The starting design is a 67-residue minibinder that rests its second helix against structural protein P5 from Aeromonas. All structures and binding effects described here are computed predictions, and none comes from an experiment.

Target sequence: MAKLFCELRGLRNNNPGNIDYHASNPWNGLDSAKPSDGRFCRFISPEYGIRAMARVLRNYTKRDGLPGVGGPGIDTVQEVINRWAPPSENVTSAYVAQVAKALGVNPDIPINIADRTTLATLIAAIIRHENGLQPYSVELILRGIDMA

Starting binder: MTQKEKDEAIERKAIEAFAPYLAGAIEYYKRKGLSPKEVAANARLYISFFQLQLEAMREFFEARRAQ

In silico complex, binder last:
Amino acid sequence: MAKLFCELRGLRNNNPGNIDYHASNPWNGLDSAKPSDGRFCRFISPEYGIRAMARVLRNYTKRDGLPGVGGPGIDTVQEVINRWAPPSENVTSAYVAQVAKALGVNPDIPINIADRTTLATLIAAIIRHENGLQPYSVELILRGIDMA
Amino acid sequence: MTQKEKDEAIERKAIEAFAPYLAGAIEYYKRKGLSPKEVAANARLYISFFQLQLEAMREFFEARRAQ
């Protein structure tokens, strides 16, 4: 079980959100010798990968949301996942459903991304979808969030 | 034992281990001085994380048995 999970790309990279590497946007905690695997960032520890997820997600409230969905900005599960994983029609719908279920919310209602517990659950659900599982402890996820 | 019986045994052990793990986490936060409301919010987070992990385990077992 654990050995198989250690072979997953996002988990191996300490980048469970599969954040793309761009040389013009160097994240804190990138591996200086090998900052990417050719596409995705490689972080020195999972806390830094989770920190990056938290910073991206928190910045969504400053972005334009979808017409007629939630309030101003990106503040619903539907809007967050649409931005995080731009659409292919089937993948985005299943992704939205899984994340909304984990949060226990309708995907079209506003959620408070600033709330520490809400953000931790959102990050865990994204990690679970991106990698097929969420292997990190509550404490590790919260440490990454607190560094952001 | 069948593979299904082995998988079910692993699942039962994970569920059995979760209760004392959650209890330990609750005691840890109480010792750190968190309010009852804060302790409850953290407990719900542990439950959420376990539910995600349990779902992933079940999906893995089902996929493997279908091969």

At one end of the interface, the binder's Leu45, Tyr46 and Phe49 gather around the target's Val138. Further along, binder Leu52 meets target Ala124, and binder Gln53 hydrogen-bonds to the backbone of a target loop. The binder's Glu55 and Glu59 form salt bridges with the target's Lys101 and Arg128, respectively. Each mutant is built on, and compared with, the best design so far, called the template.

## F49L/F60W

Binder Phe49 lies against target Ala120, Ala124, Ser137, Val138 and Ile141, while binder Phe60 touches target Met1 and Leu4. Replacing both is predicted to be severely damaging. The mutant has no reliable bound position, so contacts cannot show whether the leucine, the bulkier tryptophan or both are responsible.

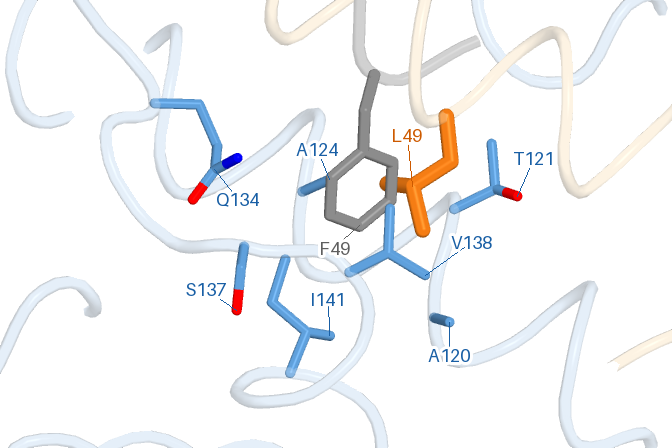
F49L beside target Ala120, Ala124, Val138 and Ile141, with the old side chain in gray, the new one in orange and target residues in blue. In every panel, a dashed line is a polar contact in that particular model; some don't hold up in repeat predictions, and the text doesn't count them.

## Y46E/L52E

The binder's Tyr46 touches target Val138 and hydrogen-bonds to Glu139, and its Leu52 covers target Ala124. With glutamate at both positions, the mutant is far less likely to bind, by the model. No convincing complex emerges. Plausibly, one new carboxylate is repelled by Glu139 and the other is costly to bury against a nonpolar surface.

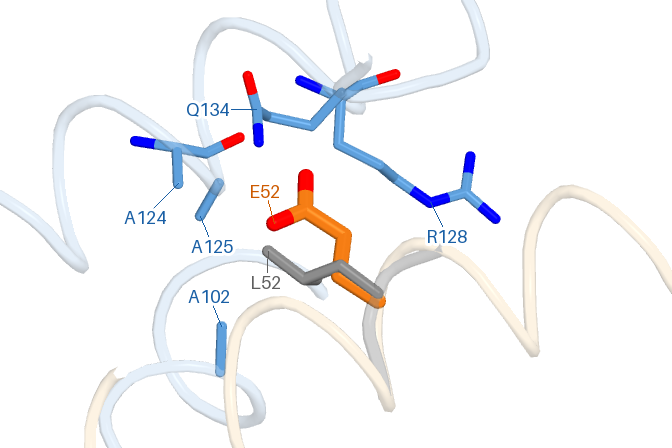
L52E laid onto the template's pose, near target Ala102, Ala124, Ala125 and Arg128.

## N42Y/E59S

Binder Asn42 has no lasting contact with the target, whereas Glu59 pairs with target Arg128. These substitutions are expected to enhance affinity greatly, and the mutant becomes the template.

The new Tyr42 hydrogen-bonds to target Arg116 and leans on Thr117, while Ser59 gives up the salt bridge. Tyrosine's longer reach, with a ring for packing and a hydroxyl for bonding, is the likely source of the gain, although the two changes are not tested apart.

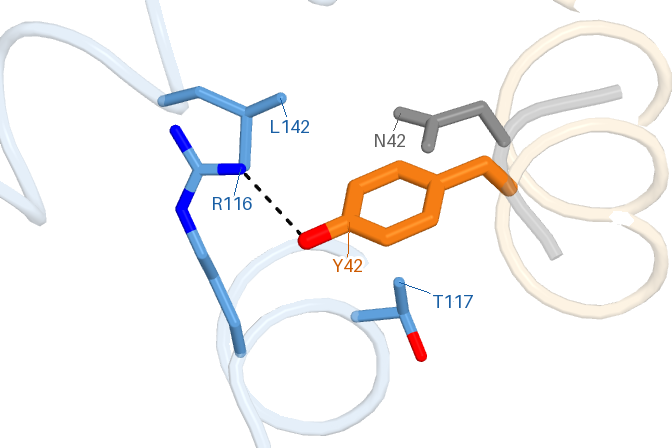
N42Y with target Arg116, Thr117 and Leu142.

## Y46R/F49N

In the new template, Tyr46 still contacts target Val138 and Glu139, and Phe49 sits among target Ala124, Ser137, Val138 and Ile141. The pair is predicted to be strongly deleterious, and the binder cannot be placed with any certainty. Arginine could in principle pair with Glu139, but two polar replacements probably remove too much hydrophobic surface around Val138.

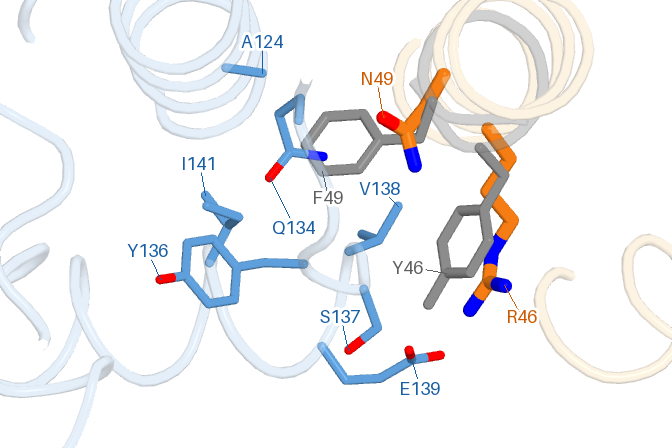
Y46R/F49N overlaid on the template's pose, with target Ala124, Val138, Glu139 and Ile141.

## L45W/A56I

Binder Leu45 nestles among target Thr117, Ala120, Thr121, Val138 and Leu142, and binder Ala56 touches the target loop at Leu133. Enlarging both is expected to reduce affinity sharply. There is no dependable pose to inspect. Crowding is a reasonable guess, since tryptophan needs much more room between the target helices than leucine does.

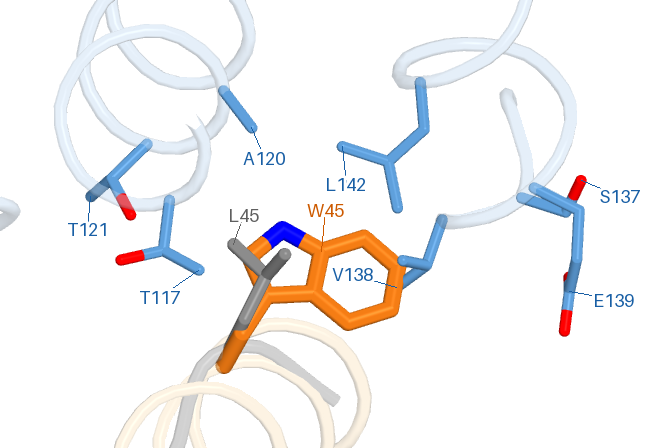
L45W placed on the template's pose, among target Thr117, Ala120, Thr121, Val138 and Leu142.

## L45Y/F60Q

Here the binder's Leu45, seated between the target helices, changes along with Phe60, which lies by the target's N-terminus. The model rates this mutant much less likely to bind and finds no trustworthy arrangement for it. Tyrosine may be too long and polar for the leucine site, and glutamine may also weaken a hydrophobic contact at the far end.

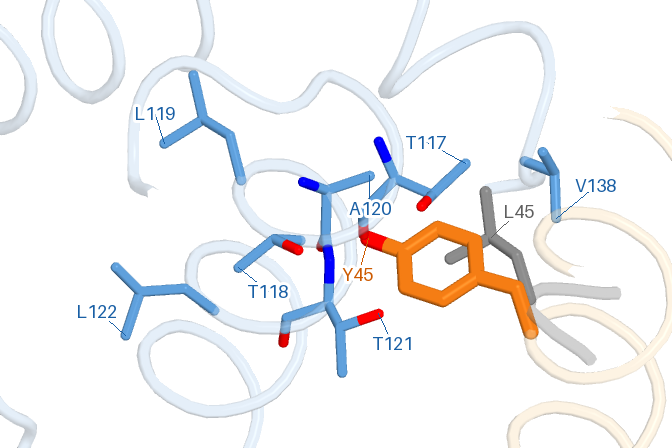
L45Y superimposed on the template's pose, beside target Thr117, Ala120, Thr121 and Val138.

## Y46L/Q53K

Both binder residues make hydrogen bonds in the template, Tyr46 to target Glu139 and Gln53 to the backbone of target Tyr136. The substitutions are predicted to be highly damaging.

Leu46 keeps contact with target Val138 but loses Glu139, and Lys53 finds no consistent partner. Elsewhere in the binder, Tyr29 takes over Tyr21's hydrogen bond to Glu139, and some packing rearranges. These adjustments apparently cannot make up for the bonds lost at the substituted positions.

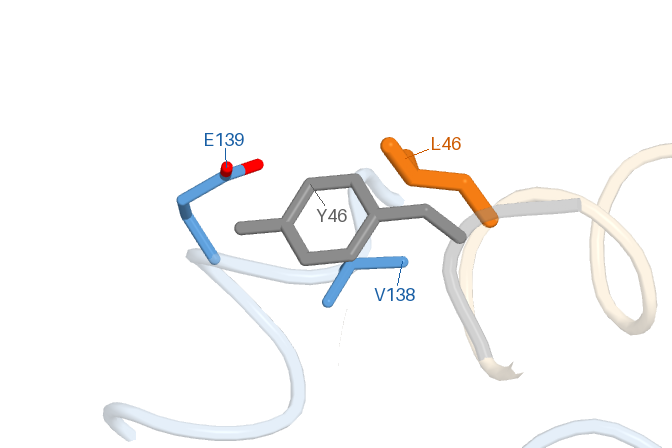
Y46L next to target Val138 and Glu139.

## F49I/E55D

Binder Phe49 spans target Ala124, Ser137, Val138 and Ile141, and in this template Glu55 forms a salt bridge with target Arg128. The combination is predicted to be beneficial and is carried forward as the template.

Ile49 retains Ala124 and Val138, the shorter Asp55 only grazes Arg128, and binder Ala56 now rests against that arginine. The contacts do not readily explain the gain. A compact, beta-branched side chain at position 49 may let the helix sit more comfortably.

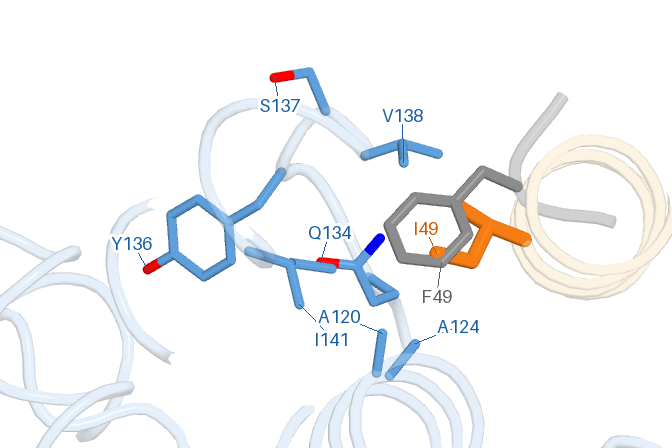
F49I among target Ala124, Ser137, Val138 and Ile141.

## I49V/S59E

The binder's Ile49 touches target Ala124 and Val138, while its Ser59 hardly reaches target Arg128. This mutant is more likely to bind, by the model, and takes over as the template.

Val49 keeps only the Val138 contact, and the restored Glu59 again bridges to Arg128. That charge pair plausibly drives the improvement, with valine supplying enough nonpolar surface, but their separate contributions are unknown.

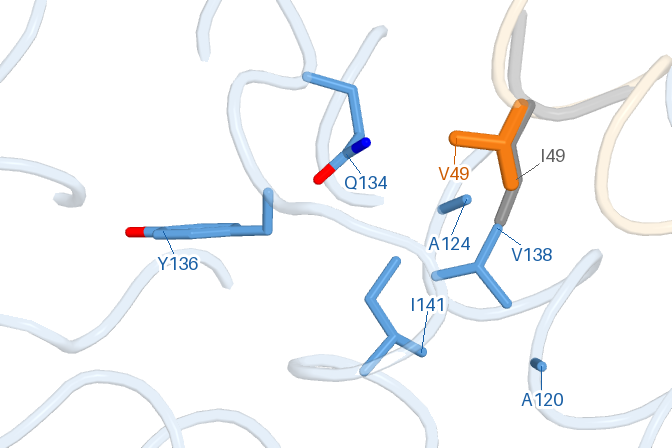
I49V with target Ala120, Ala124, Val138 and Ile141.

## Y46T/E59Y

Binder Tyr46 engages target Val138 and Glu139, and binder Glu59 holds target Arg128. Changing them together is expected to reduce affinity.

Thr46 merely brushes Val138, and Tyr59 lies against target Leu133 with no salt bridge. The binder gains some packing through Ala41 and Val49, but its Ser48 and Gln53 lose hydrogen bonds to the backbone of target Ala102 and Gln134. The added packing seems a poor exchange for the polar contacts.

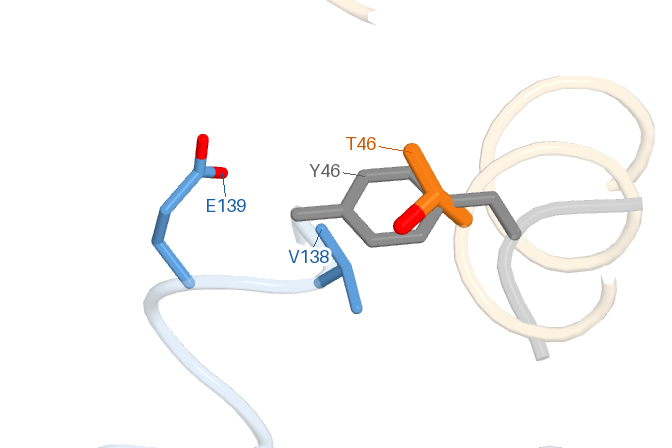
Y46T beside target Val138 and Glu139.

## A41Y/L45V

On the binder, Ala41 makes only glancing contact with target Thr117, while Leu45 fills the neighboring site between helices. The predicted effect is deleterious. Tyr41 does settle against Thr117, but Val45 reaches only Thr117 and Val138, losing target Ala120, Thr121 and Leu142. Valine probably underfills the site, and extra contact at the rim does not appear to compensate.

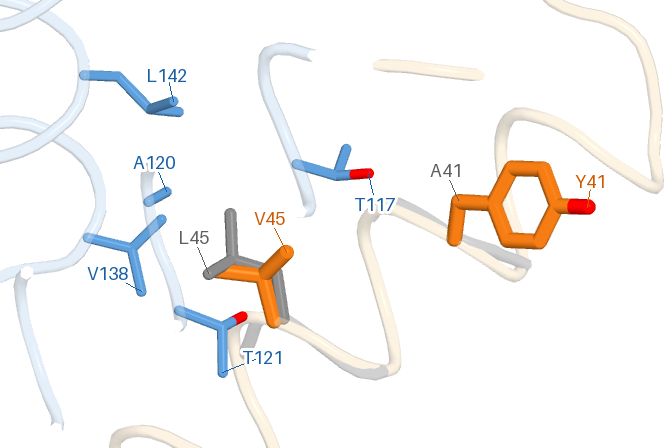
A41Y/L45V with target Thr117, Ala120, Thr121, Val138 and Leu142.

## A41R/L52H

Binder Ala41 sits at the edge of target Thr117, and binder Leu52 now covers target Ala102, Ala124, Ala125 and Arg128. By the model, these substitutions make binding less likely.

Arg41 only skims target Asp115 and Thr117. His52 loses Ala102, as does binder Ser48, and binder Ala56 parts from target Arg128 and Leu133. A flat, polar imidazole may suit this alanine-rich surface less well than leucine.

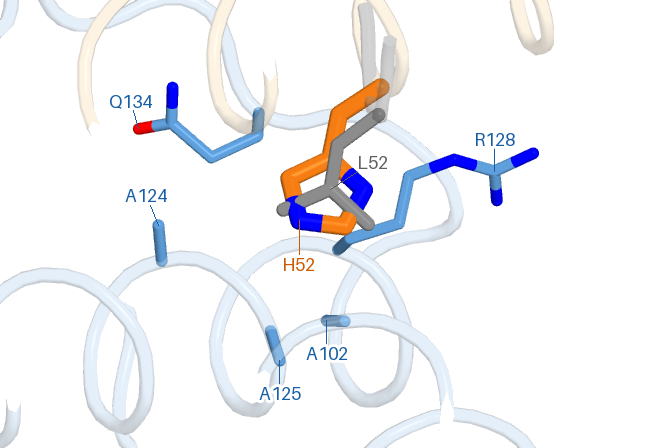
L52H facing target Ala102, Ala124, Ala125 and Arg128.

## V49Y/E59Q

The template's Val49 touches target Val138, and its Glu59 pairs with target Arg128. A large drop in affinity is expected for this mutant.

Tyr49 contacts target Ser137 and Val138, Gln59 replaces the salt bridge with a hydrogen bond, and binder Gln53 loses its bond to the backbone of target Tyr136. The larger ring may disturb the fit along the loop just as the charge attraction is removed.

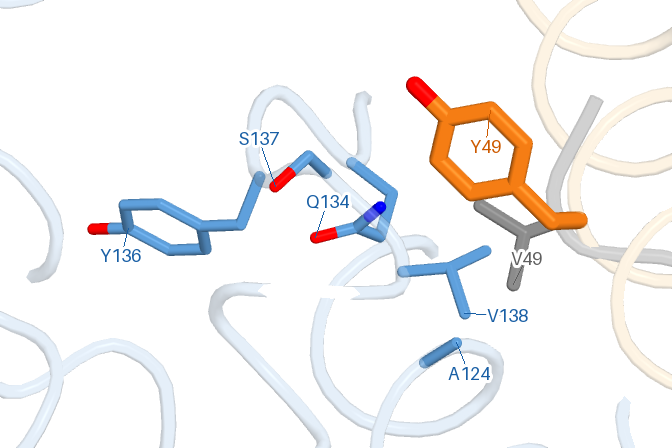
V49Y near target Ala124, Tyr136, Ser137 and Val138.

## Y21K/Y46M

Tyr21, on the binder's first helix, and Tyr46, on its second, both lie against target Glu139 and hydrogen-bond to it. Substituting both is predicted to be very damaging.

Lys21 makes no persistent contact despite its complementary charge, and Met46 scarcely meets target Val138. Binder Tyr42 also leaves target Arg116 and Thr117 for Val138 and Leu142. Losing the hold on Glu139 probably loosens this end of the interface.

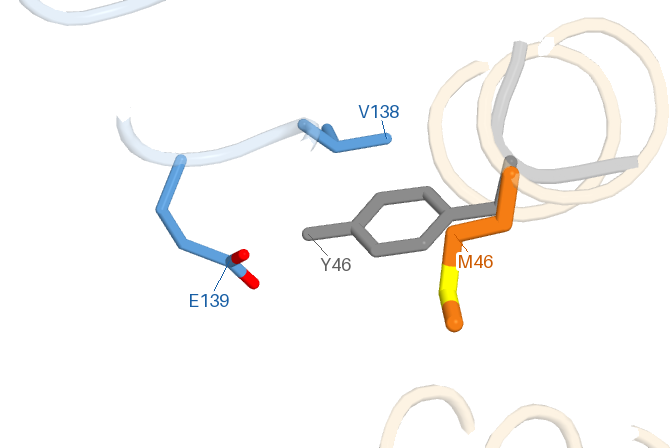
Y46M alongside target Val138 and Glu139.

## S48R/Q51L

Binder Ser48 hydrogen-bonds to the backbone of target Ala102, while binder Gln51 has no regular partner on the target. The changes are predicted to be neutral, and the template stays as it is. Arg48 bonds to the backbone of target Leu103 and touches Thr121, and Leu51 remains uninvolved. One backbone bond appears to stand in for another.

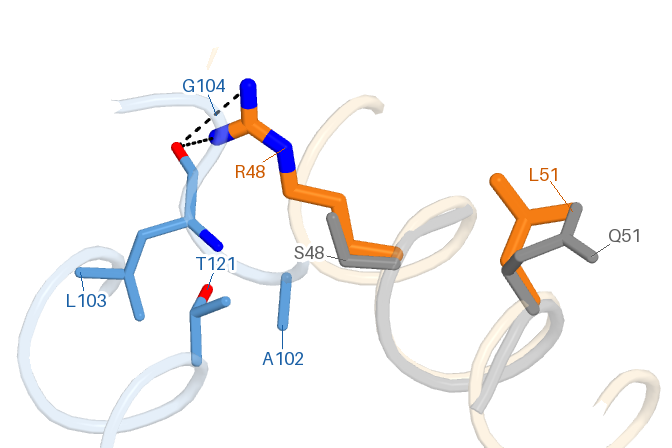
S48R/Q51L with target Ala102, Leu103, Gly104 and Thr121.

## Y42W/F60I

The binder's Tyr42 hydrogen-bonds to target Arg116 and touches Thr117, and its Phe60 rests on target Leu4. This pair is expected to reduce affinity.

Trp42 spreads over target Arg116, Thr117 and Leu142 without the hydrogen bond, and binder Leu45 loses Leu142. Ile60 contacts target Met1 and Leu4. The missing hydroxyl and competition for Leu142 could explain the decline, though Ile60 may contribute.

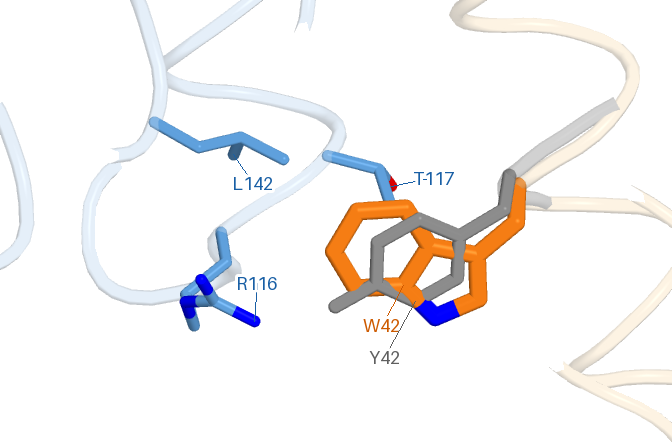
Y42W against target Arg116, Thr117 and Leu142.

## Y46W/E59K

Binder Tyr46 and Glu59 each engage a charged target residue, Glu139 and Arg128 respectively. The mutant is far less likely to bind, according to the model.

The binder shifts position, Trp46 keeps only target Val138, and binder Tyr21 also lets go of Glu139. Lys59 puts a positive charge close to Arg128. Repulsion at one end likely compounds the loss of hydrogen bonds at the other.

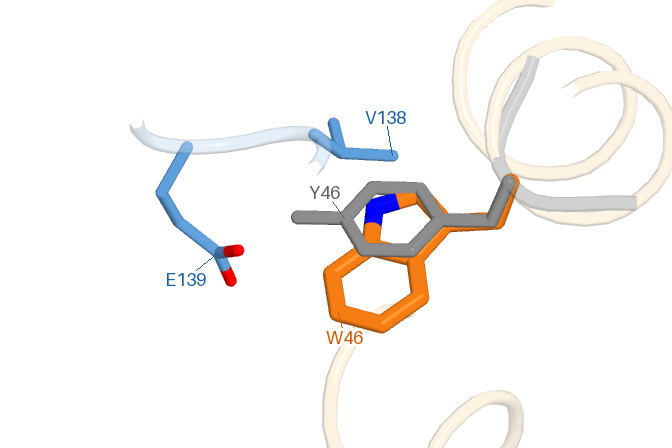
Y46W with target Val138 and Glu139.

## L45R/D55S

Binder Leu45 occupies the largely nonpolar site around target Ala120, Val138 and Leu142, while binder Asp55 has only marginal contact with target Arg128. The substitutions are predicted to be severely deleterious. No credible bound pose remains, most plausibly because a long, charged arginine is hard to bury where leucine sits.

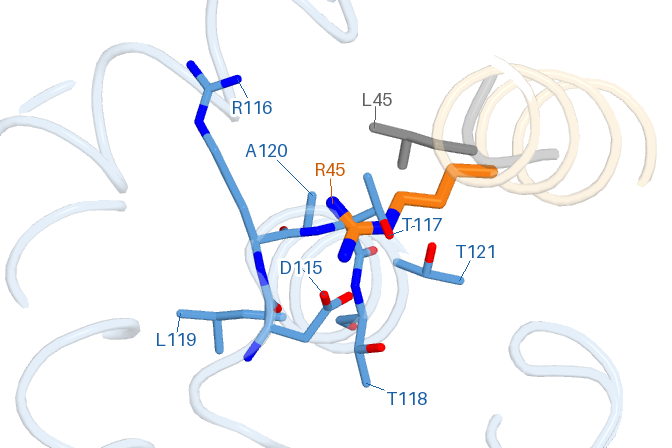
L45R laid onto the template's pose, near target Arg116, Thr117, Ala120 and Thr121.

## Y28K/Q51E

Neither Tyr28 nor Gln51 of the binder makes sustained contact with the target. Their replacement is predicted to be tolerated, with essentially no change, so the template is kept. Lys28 forms a salt bridge with target Glu139, binder Tyr21 loses its packing against that residue, and Glu51 stays free. An exposed salt bridge may be worth little when its partner is already engaged.

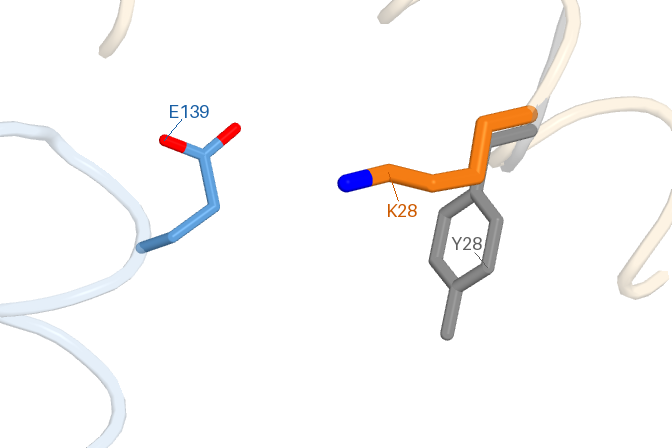
Y28K beside target Glu139.

## What the predictions favor

The best design overall is the template produced by I49V/S59E. It differs from the start by N42Y/F49V/E55D, since position 59 has returned to glutamate, and by the model it is far more likely to bind.

Final binder: MTQKEKDEAIERKAIEAFAPYLAGAIEYYKRKGLSPKEVAAYARLYISVFQLQLDAMREFFEARRAQ

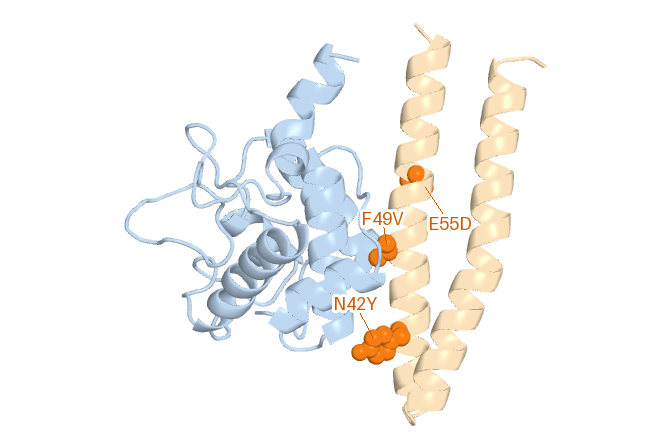
The whole final complex, with the target in pale blue, the binder in pale orange and side chains that differ from the start as orange spheres.

The predictions favor a helix with modestly sized hydrophobic side chains at the center of its binding face, although paired substitutions make each positional preference an inference. Binder position 45 suits leucine, fitted between target Thr117, Ala120, Thr121, Val138 and Leu142. Position 52 suits leucine over the target's alanine-rich patch. At position 49, the favored mutants carry isoleucine or valine, while those with leucine, asparagine or tyrosine fare poorly, suggesting that shape matters as well as size.

Around this center, the model prefers specific polar partners: binder Tyr42 for target Arg116, binder Tyr21 and Tyr46 for target Glu139, binder Gln53 for the target loop's backbone, and binder Glu59 for target Arg128. Binder Ala56 and Phe60 add nonpolar contact at the far end, and positions 28, 48 and 51 appear to allow variation.

The predictions argue against aromatic, charged or undersized residues at binder position 45, polar residues at 49 or 52, and a positive charge at 59. They also favor keeping tyrosine at 46, since every mutant that replaces it is predicted to bind less well.